Designing an antibody Fv against the flagellar motor switch protein FliG

Target, bacterial FliG (possibly a single domain of it): MFEDIVKLSNIALQRTLKEVDNDVLTMALKGTNEEISNKINANISKRLQELIKENMEYMGPVRVRDVEQAQQKIVNVIRKLEDEGEIEISRGGTDEEFVV

Starting Fv: VH: EVQLQQSGPELVQPGASVKISCKTSGYTYTFLVMHWVKQSHGKSLEWIGGIFPFNGGTSYKQSFKDKATLTVDKSSSTAYMELNSLTSEDSAVYYCATDGDAYWGQGTLVTVSA VL: DILLTQSPAILSVSPGERVSFSCRASQSIGRNLHWFQQRINGSPRLLIEYASKLESGIPSRFSGSGSGTDFTLTINSVESEDIADYYCQQREKITRTFGSGTKLEIK

Predicted starting complex, target first:
Amino acid sequence: MFEDIVKLSNIALQRTLKEVDNDVLTMALKGTNEEISNKINANISKRLQELIKENMEYMGPVRVRDVEQAQQKIVNVIRKLEDEGEIEISRGGTDEEFVV
Amino acid sequence: EVQLQQSGPELVQPGASVKISCKTSGYTYTFLVMHWVKQSHGKSLEWIGGIFPFNGGTSYKQSFKDKATLTVDKSSSTAYMELNSLTSEDSAVYYCATDGDAYWGQGTLVTVSA
Amino acid sequence: DILLTQSPAILSVSPGERVSFSCRASQSIGRNLHWFQQRINGSPRLLIEYASKLESGIPSRFSGSGSGTDFTLTINSVESEDIADYYCQQREKITRTFGSGTKLEIK
């Protein structure tokens, strides 16, 4: 599920975000909690953080369905990368200290 | 790479309107706010407003709220700024800029003749 | 609106000299201060983003520093192609603002 994104290591998250368009990422983060937002922002450039913030300010209210669809796209990328062995998901370990 | 190509110079009469275009490459792949900036001769840069092509959402500097109208045509990847009720104070070079102001158009000179 | 005060208005230096441009914000803007070069008849060109991050393709003789309200752009060895106007810009608020500029002249 999208909430599980906070469980990814920084390396796995960065690899995932390389496959995610900025418009999808912006929509997926609309209205999310601080934990998810902080995890994402810690793994993208300052420039992209500010572009996302700007886009959200101009975007205004959006449909919950559109947010959920964007989130599902990101979940699908995570599943694909795990299935291909590109990322490893640690479900209960220390996520920020993994060595590949 | 984002590239911005603006429409050519305009010589217009006071009281008229002008519509400046800014065509971008890659608009359909990139959700970037397009910003518009005024530079009067020999003066600094002044932000006019921005438009988000995704939904047409806009923000304007208060002093330009009744002067400028920003629109986009997503099918042609072109942003527009219309300036109304032109006076000599509107004579300036107008720029479009995007992607954290890393990409700028070449500028459009607007001259309002007496 | 956040006011950006640039000083001096004009810098006149010899080739090879170190030069510094000052920009002071009317309130704290963190590191959301950006520097632009504008040559005669040219569009503004982004040099430094977020106070100190050199934009791709910009020569390493350019650098930026500062946070909060006081910011500096430095050219450590001025070259003739550096003749231009230099502007600081803030994007901390949705209404972005620019300084009045500093003109760099080469003797």
């Amino acid at each position: 599920m999208f909430e599980d994104i906070v469980k990814l290591s920084n390396i796995a998250l960065q690899r995932t975000l390389k496959e995610v368009d900025n418009d999808v990422l912006t929509m997926a983060l609309k209205g999310t909690n601080e934990e998810i937002s902080n995890k994402i922002n810690a793994n993208i450039s300052k420039r992209l953080q500010e572009l996302i913030k700007e886009n959200m300010e101009y975007m205004g209210p959006v449909r919950v369905r559109d947010v959920e669809q964007a989130q599902q796209k990101i979940v699908n990328v995570i599943r694909k990368l795990e299935d291909e062995g590109e990322i490893e998901i640690s479900r209960g370990g220390t996520d920020e200290e993994f060595v590949v | 790479e984002v590239q911005l190509q603006q429409s050519g110079p305009e010589l217009v009469q006071p009281g008229a309107s002008v519509k400046i275009s800014c065509k971008t490459s890659g608009y359909t792949y990139t959700f970037l706010v397009m910003h518009w900036v005024k530079q009067s001769h020999g003066k600094s840069l002044e932000w006019i407003g921005g438009i988000f092509p995704f939904n047409g959402g806009t923000s304007y500097k208060q002093s330009f709220k009744d002067k400028a109208t920003l629109t986009v045509d997503k099918s042609s990847s072109t942003a527009y700024m219309e300036l109304n009720s032109l006076t000599s104070e509107d004579s300036a070079v107008y720029y479009c800029a995007t992607d954290g102001d890393a990409y700028w158009g070449q500028g459009t000179l607007v001259t309002v003749s007496a | 609106d956040i006011l950006l005060t640039q000083s001096p208005a004009i810098l006149s230096v010899s080739p090879g000299e170190r030069v510094s441009f000052s920009c002071r914000a009317s309130q704290s803007i963190g590191r959301n201060l950006h520097w632009f070069q504008q040559r005669i008849n040219g569009s503004p060109r982004l040099l430094i983003e977020y106070a100190s991050k050199l934009e791709s393709g910009i020569p390493s003789r350019f650098s930026g520093s500062g946070s909060g309200t006081d910011f500096t752009l430095t050219i450590n060895s001025v070259e003739s192609e550096d003749i231009a106007d230099y502007y600081c810009q803030q994007r901390e608020k949705i209404t972005r603002t620019f300084g009045s500029g500093t003109k760099l002249e080469i003797k």

The site was mostly helical. It combined the target's nonpolar M27, L51, Y58 and M59 with basic K46 and R47, acidic D23, E50 and E54, and polar N55. Numbering is sequential along each chain, rather than by an antibody scheme. Binder residues are marked VH or VL, and unmarked residues belong to the target.

All structures and effects were computed, and none was measured by experiment. Each trial was made from and compared with the working design, meaning the best so far, which changed only when predicted affinity was higher.

Trial 1. Replacing VH F to S at position 52 and G to D at position 57 gave a far lower predicted affinity. No reliable binding mode emerged. VH F52, in CDR-H2, had rested against target N55, Y58 and M59, and serine is probably too small and polar for that patch, although the aspartate could share the blame.

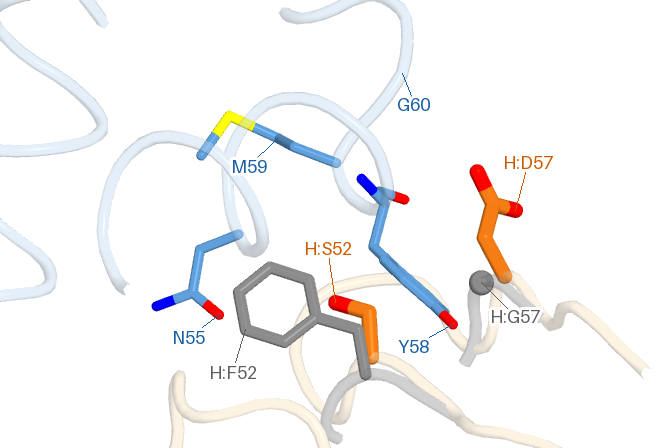
VH F to S at position 52 and G to D at position 57, with old side chains gray, new ones orange and target N55, Y58, M59 and G60 blue. Throughout, dashed lines are the polar contacts of just the one model drawn; the text counts only contacts that most of the models share.

Trial 2. VH L to R at position 32 with F to L at position 52 was predicted to be neutral. VH R32, in CDR-H1, only grazed L51, against which the leucine had packed. VH L52 lost target N55 but kept Y58 and M59, suggesting that an aliphatic side chain could cover this patch.

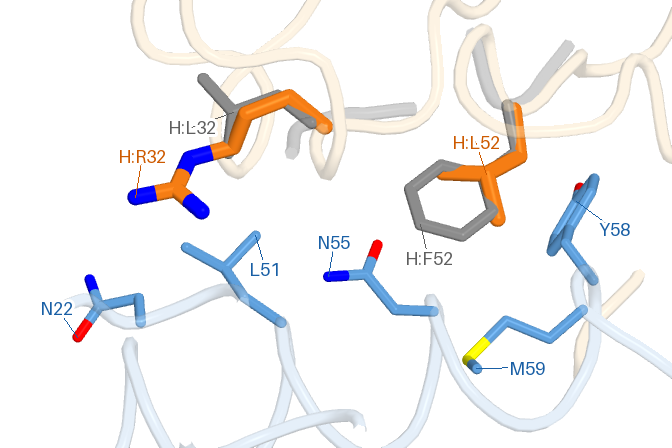
VH F to L at position 52 and L to R at position 32, with target N22, L51, N55, Y58 and M59.

Trial 3. Predicted affinity was far lower with VH F to Y at position 31, V to M at position 33, N to R at position 55 and Y to Q at position 103. The complex could not be modelled with confidence, leaving the cause uncertain. One candidate was the removal of VH N55, which had hydrogen bonded to the M59 backbone.

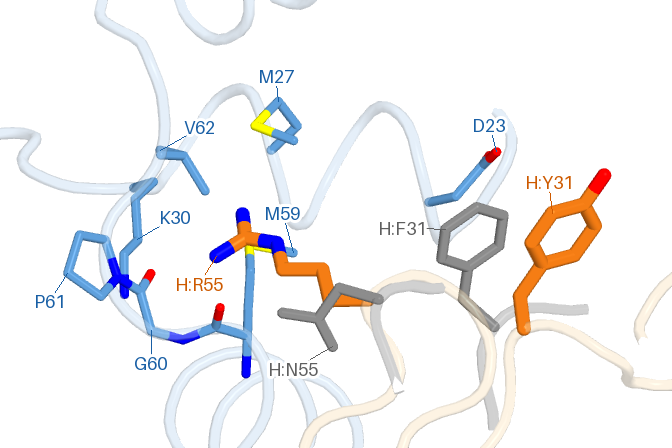
VH N to R at position 55 and F to Y at position 31, laid onto the earlier pose, with target D23, M27 and M59.

Trial 4. VH F to R at position 31, F to Q at position 54 and A to F at position 102, with VL Y to L at position 50, were predicted to be deleterious. VH R31 formed a salt bridge with D23, and VL L50 still lay against K46 and E50. However, VH Q54 gave up the ring's packing on M27 and M59, and VH L32 lost L51. The lost nonpolar contact may have outweighed the exposed charge pair.

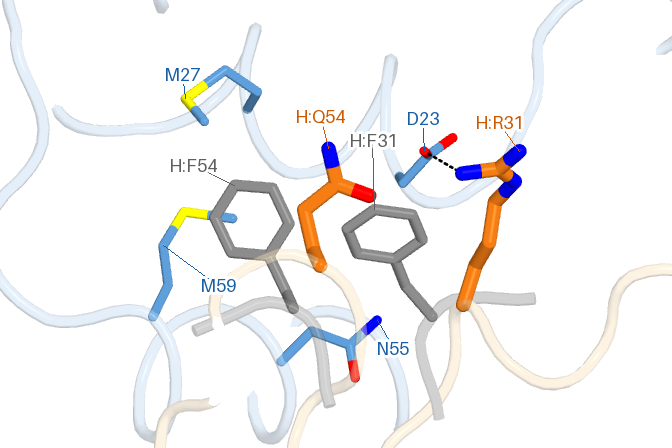
VH F to R at position 31 and F to Q at position 54, with target D23, M27, N55 and M59.

Trial 5. VH F to N at position 31 and G to T at position 57 left predicted affinity about the same. VH N31 hydrogen bonded to D23 instead of packing on it and kept the backbone bond to target N55, which needs no particular side chain. VH T57 added packing on Y58 and a bond to its backbone, without a net gain for the pair.

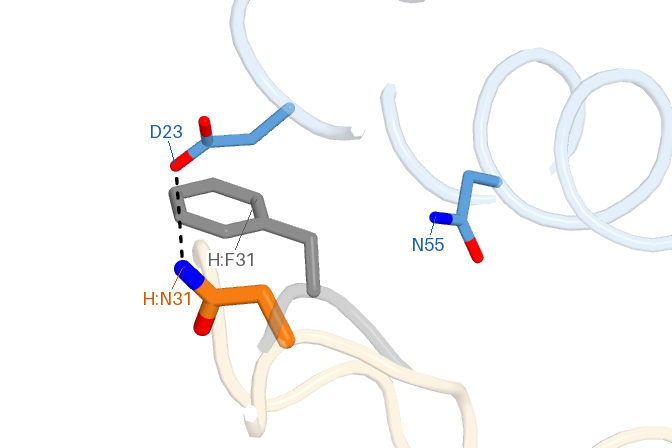
VH F to N at position 31, with target D23 and N55.

Trial 6. With VH G to L at position 50, N to Q at position 55, G to S at position 57 and D to N at position 99, predicted affinity was lower. The Fv adopted a different pose, near target G85 and E88. Neutralizing VH D99 in CDR-H3 removed its salt bridge to R47, and the M59 backbone bond also disappeared, so both may have helped fix the original orientation.

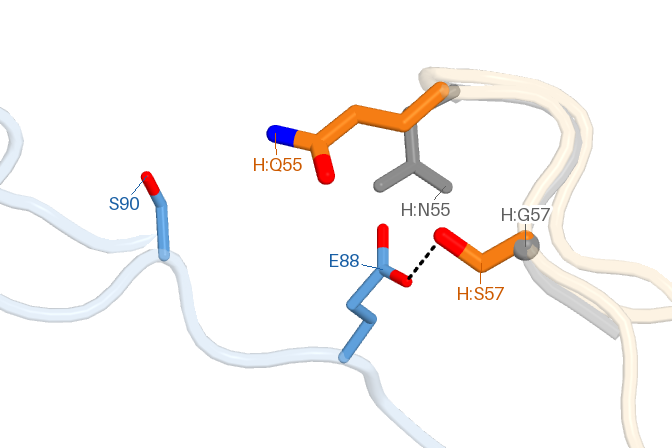
VH N to Q at position 55 and G to S at position 57, with the old binder laid onto the new pose by target E88 and S90.

Trial 7. VH F to L at both positions 31 and 52 was predicted to be neutral. VH L31 kept D23 and the backbone bond to target N55 while reaching T26 and M59. VH L52 again covered Y58 and M59, so neither ring appeared essential.

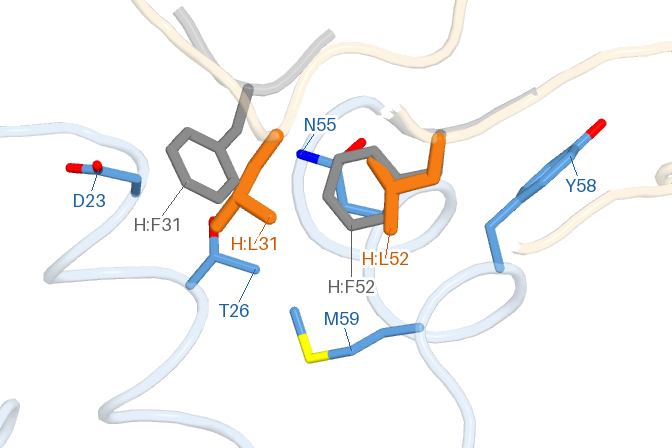
VH F to L at positions 31 and 52, with target D23, T26, N55, Y58 and M59.

Trial 8. The pair VH V to L at position 33 and I to L at position 51 was predicted to be strongly deleterious. No dependable pose was found. VH V33 had sat against E54 and Y58, whereas VH I51 hardly reached the target. Altered branching may have disturbed the loops, but the contacts did not explain the result.

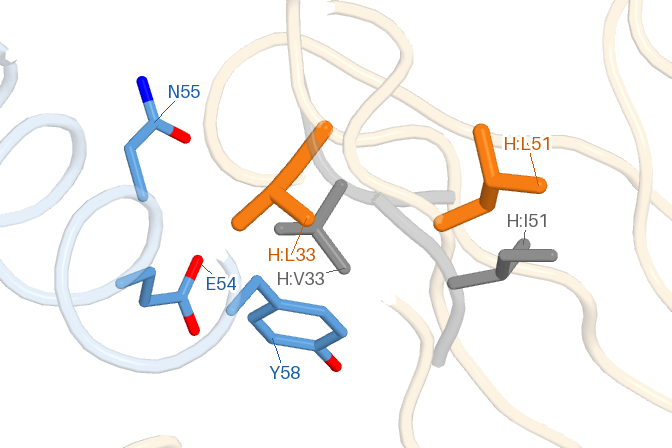
VH V to L at position 33 and I to L at position 51, with target E54, N55 and Y58.

Trial 9. VH N to E at position 55 with VL I to Y at position 94 made predicted affinity much lower. The pose shifted, and neither new residue held a steady contact, where their predecessors had engaged M59 and Y58 respectively. VH F31 and F52 also lost contacts. Glutamate cannot donate a hydrogen bond as asparagine does, which may have contributed.

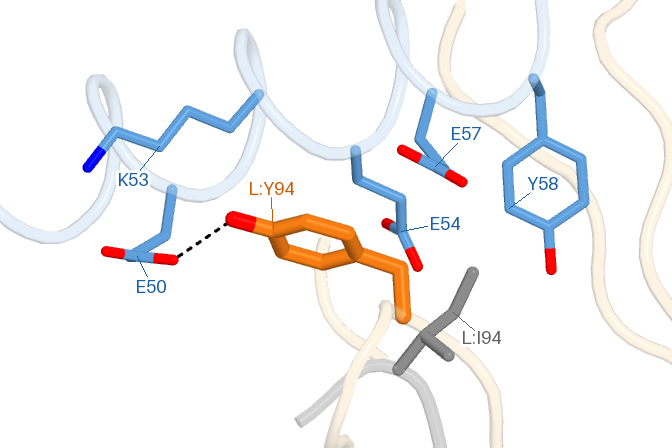
VL I to Y at position 94, with target E54, E57 and Y58.

Trial 10. Predicted affinity was essentially unchanged by VH F to L at position 52 and P to F at position 53. The leucine once more covered Y58 and M59, and position 53 stayed clear of the target with either residue. VH L32 lost L51 at no evident net cost.

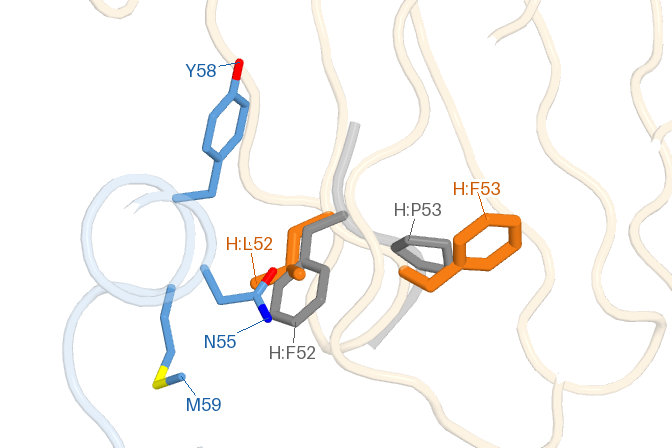
VH F to L at position 52 and P to F at position 53, with target N55, Y58 and M59.

Trial 11. VH L to F at position 32 with VL I to K at position 94 gave a higher predicted affinity, and this became the working design. VH F32 spread beyond L51 to N22 and L48, and VH T30 gained a hydrogen bond to D23. VL K94 left Y58 and only brushed E57, while VL E55 lost its salt bridge to R47. The broader nonpolar packing was a plausible cause, though neither replacement was tested alone.

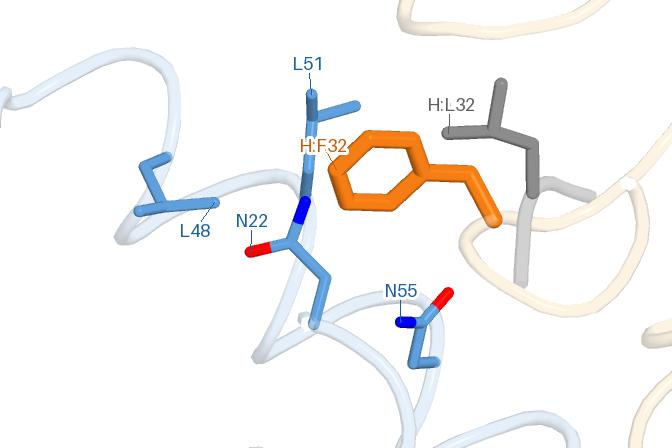
VH L to F at position 32, with target N22, L48, L51 and N55.

Trial 12. VH V to I at position 33, F to G at position 54, T to K at position 58 and D to F at position 99 were predicted to be highly deleterious. VH I33 kept E54 and Y58, but VH G54 had no side chain to cover M27 and M59. VH F99 packed on R47 and L51 at the expense of its salt bridge. New charge pairs, VH K74 with D23 and VL E55 with R47, apparently did not compensate.

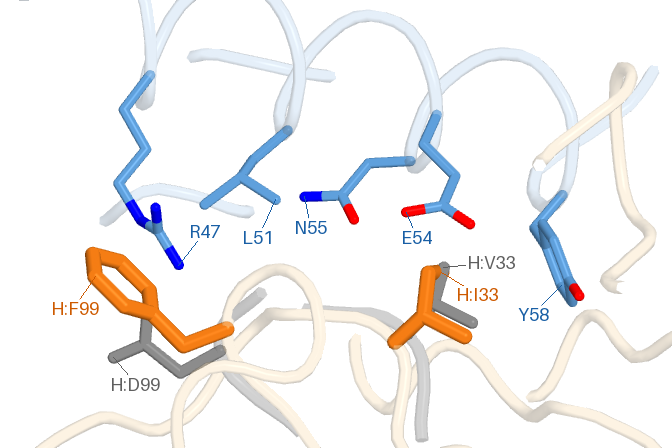
VH V to I at position 33 and D to F at position 99, with target R47, L51, E54, N55 and Y58.

Trial 13. After VH F to K at position 54 and A to W at position 102, predicted affinity was far lower. There was no trustworthy pose. Lysine may have suited the methionines beside VH F54 poorly, or tryptophan may have crowded the region near R47.

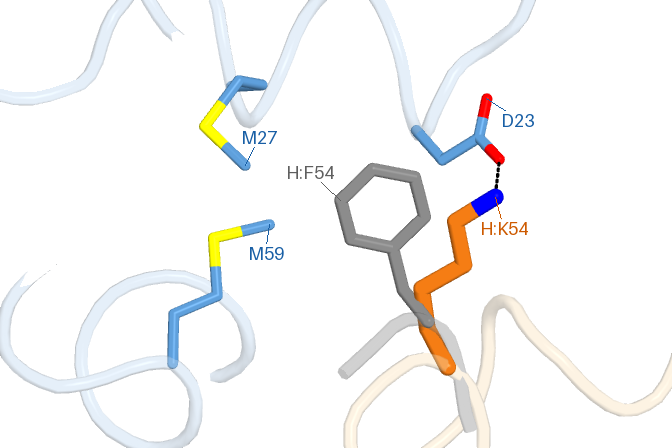
VH F to K at position 54, with target D23, M27 and M59.

Trial 14. VH F to M at position 32 and G to F at position 50 also gave a much lower predicted affinity. The Fv could not be placed confidently. Because leucine and arginine had been tolerated at position 32, I would suspect the ring introduced at VH G50, close to target Y58, where space may have been short.

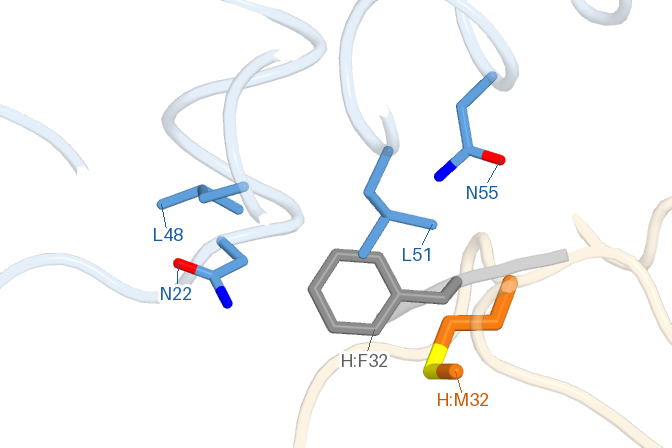
VH F to M at position 32, with target N22, L48, L51 and N55.

Trial 15. VH F to Y at position 54 and G to L at position 100, with VL R to D at position 31 and K to S at position 93, were predicted to be beneficial, and all were carried forward. VH L100 packed on R47, E50 and L51, where glycine had offered almost nothing. VL D31, in CDR-L1, formed a salt bridge with K46, which the like-charged arginine had not engaged. VH Y54 retained only M27, and VL position 93 stayed out of contact. The filled gap and the charge match were likely contributors, but neither was isolated.

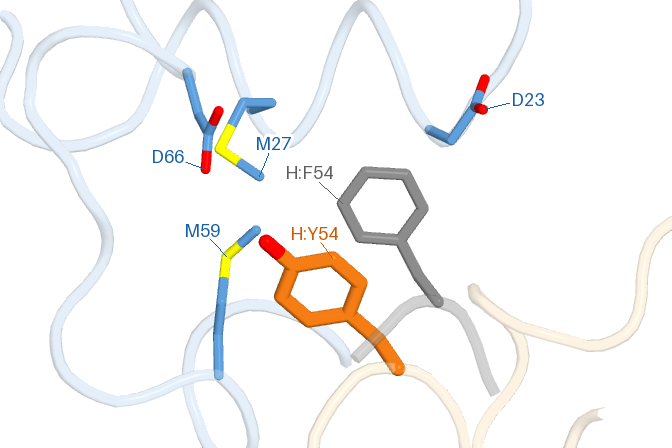
VH F to Y at position 54, with target D23, M27, M59 and D66.

Trial 16. Predicted affinity was lower with VH S to D at position 59 and L to K at position 100, plus VL Y to W at position 50 and R to K at position 96. VH K100 paired with E54 but lost R47, while VL K96 dropped the arginine's salt bridge to E54. VL W50 lacked the tyrosine's hydrogen bond to E50. The new charge pair seemed a poor exchange for these losses.

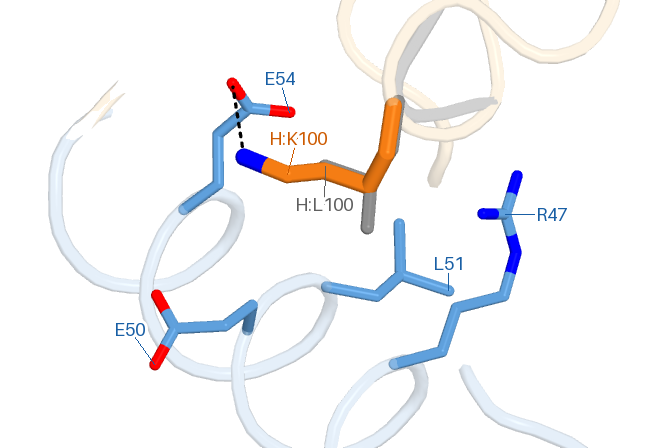
VH L to K at position 100, with target R47, E50, L51 and E54.

Trial 17. VH V to F at position 33 with A to E at position 102 was predicted to be neutral. VH F33 kept Y58 and traded E54 for target N55, so a large residue could fit here. VH E102 gained a salt bridge to R47, but VH H35 lost its bond to E54 and VH Y54 left M27. Gains and losses may have cancelled.

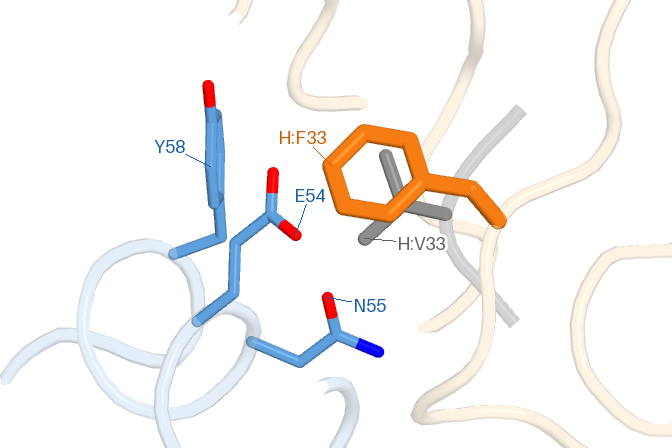
VH V to F at position 33, with target E54, N55 and Y58.

Trial 18. VH Y to H at position 54, N to W at position 55, G to M at position 57 and L to F at position 100 gave a far lower predicted affinity. No convincing complex was obtained. Removing the bonds from VH N55 to the Y58 and M59 backbone while adding bulk to CDR-H2 was one possible cause.

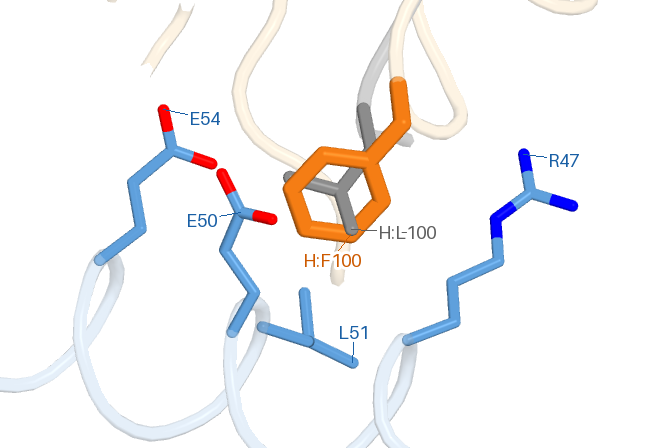
VH L to F at position 100, with target R47, E50, L51 and E54.

The best design came from trial 15, and its predicted affinity was far higher than at the start. It carried VH F32, Y54 and L100 with VL D31, S93 and K94, and its interface was modelled with confidence.

Final Fv: VH: EVQLQQSGPELVQPGASVKISCKTSGYTYTFFVMHWVKQSHGKSLEWIGGIFPYNGGTSYKQSFKDKATLTVDKSSSTAYMELNSLTSEDSAVYYCATDLDAYWGQGTLVTVSA VL: DILLTQSPAILSVSPGERVSFSCRASQSIGDNLHWFQQRINGSPRLLIEYASKLESGIPSRFSGSGSGTDFTLTINSVESEDIADYYCQQRESKTRTFGSGTKLEIK

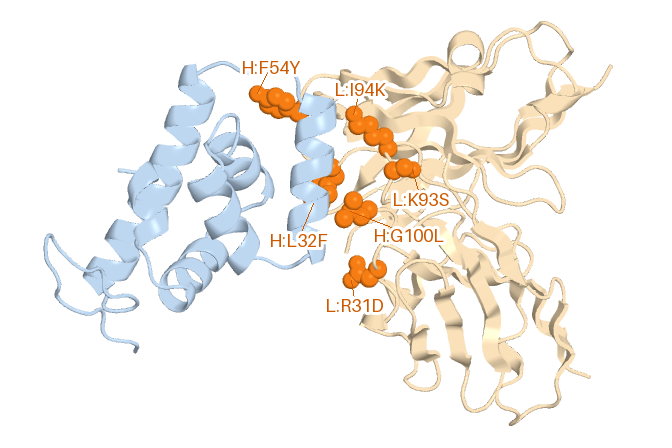
The whole final complex, with the target pale blue, the binder pale orange and side chains that differ from the start as orange spheres.

For this target, the predictions favored nonpolar cover bordered by matched charges. The cover came from VH F32 and L100 on L51, phenylalanine or leucine at VH position 52 on Y58 and M59, and phenylalanine or tyrosine at VH position 54 on M27. VH position 31 was more permissive, accepting phenylalanine, leucine or asparagine.

Among polar contacts, the predictions favored VH N55 against the Y58 and M59 backbone, acidic VH D99 and VL E49 at R47, and VL D31 at K46. The target's E54 was met by VH H35 and VL R96, and its E50 by VL Y50 and R91.

The predictions argued against replacing VH N55 or D99, enlarging VH G50, or putting glycine or a polar residue such as glutamine or lysine at VH position 54. Extra salt bridges did not help when other contacts were lost. Every trial combined replacements, so these preferences for single positions remain inferences.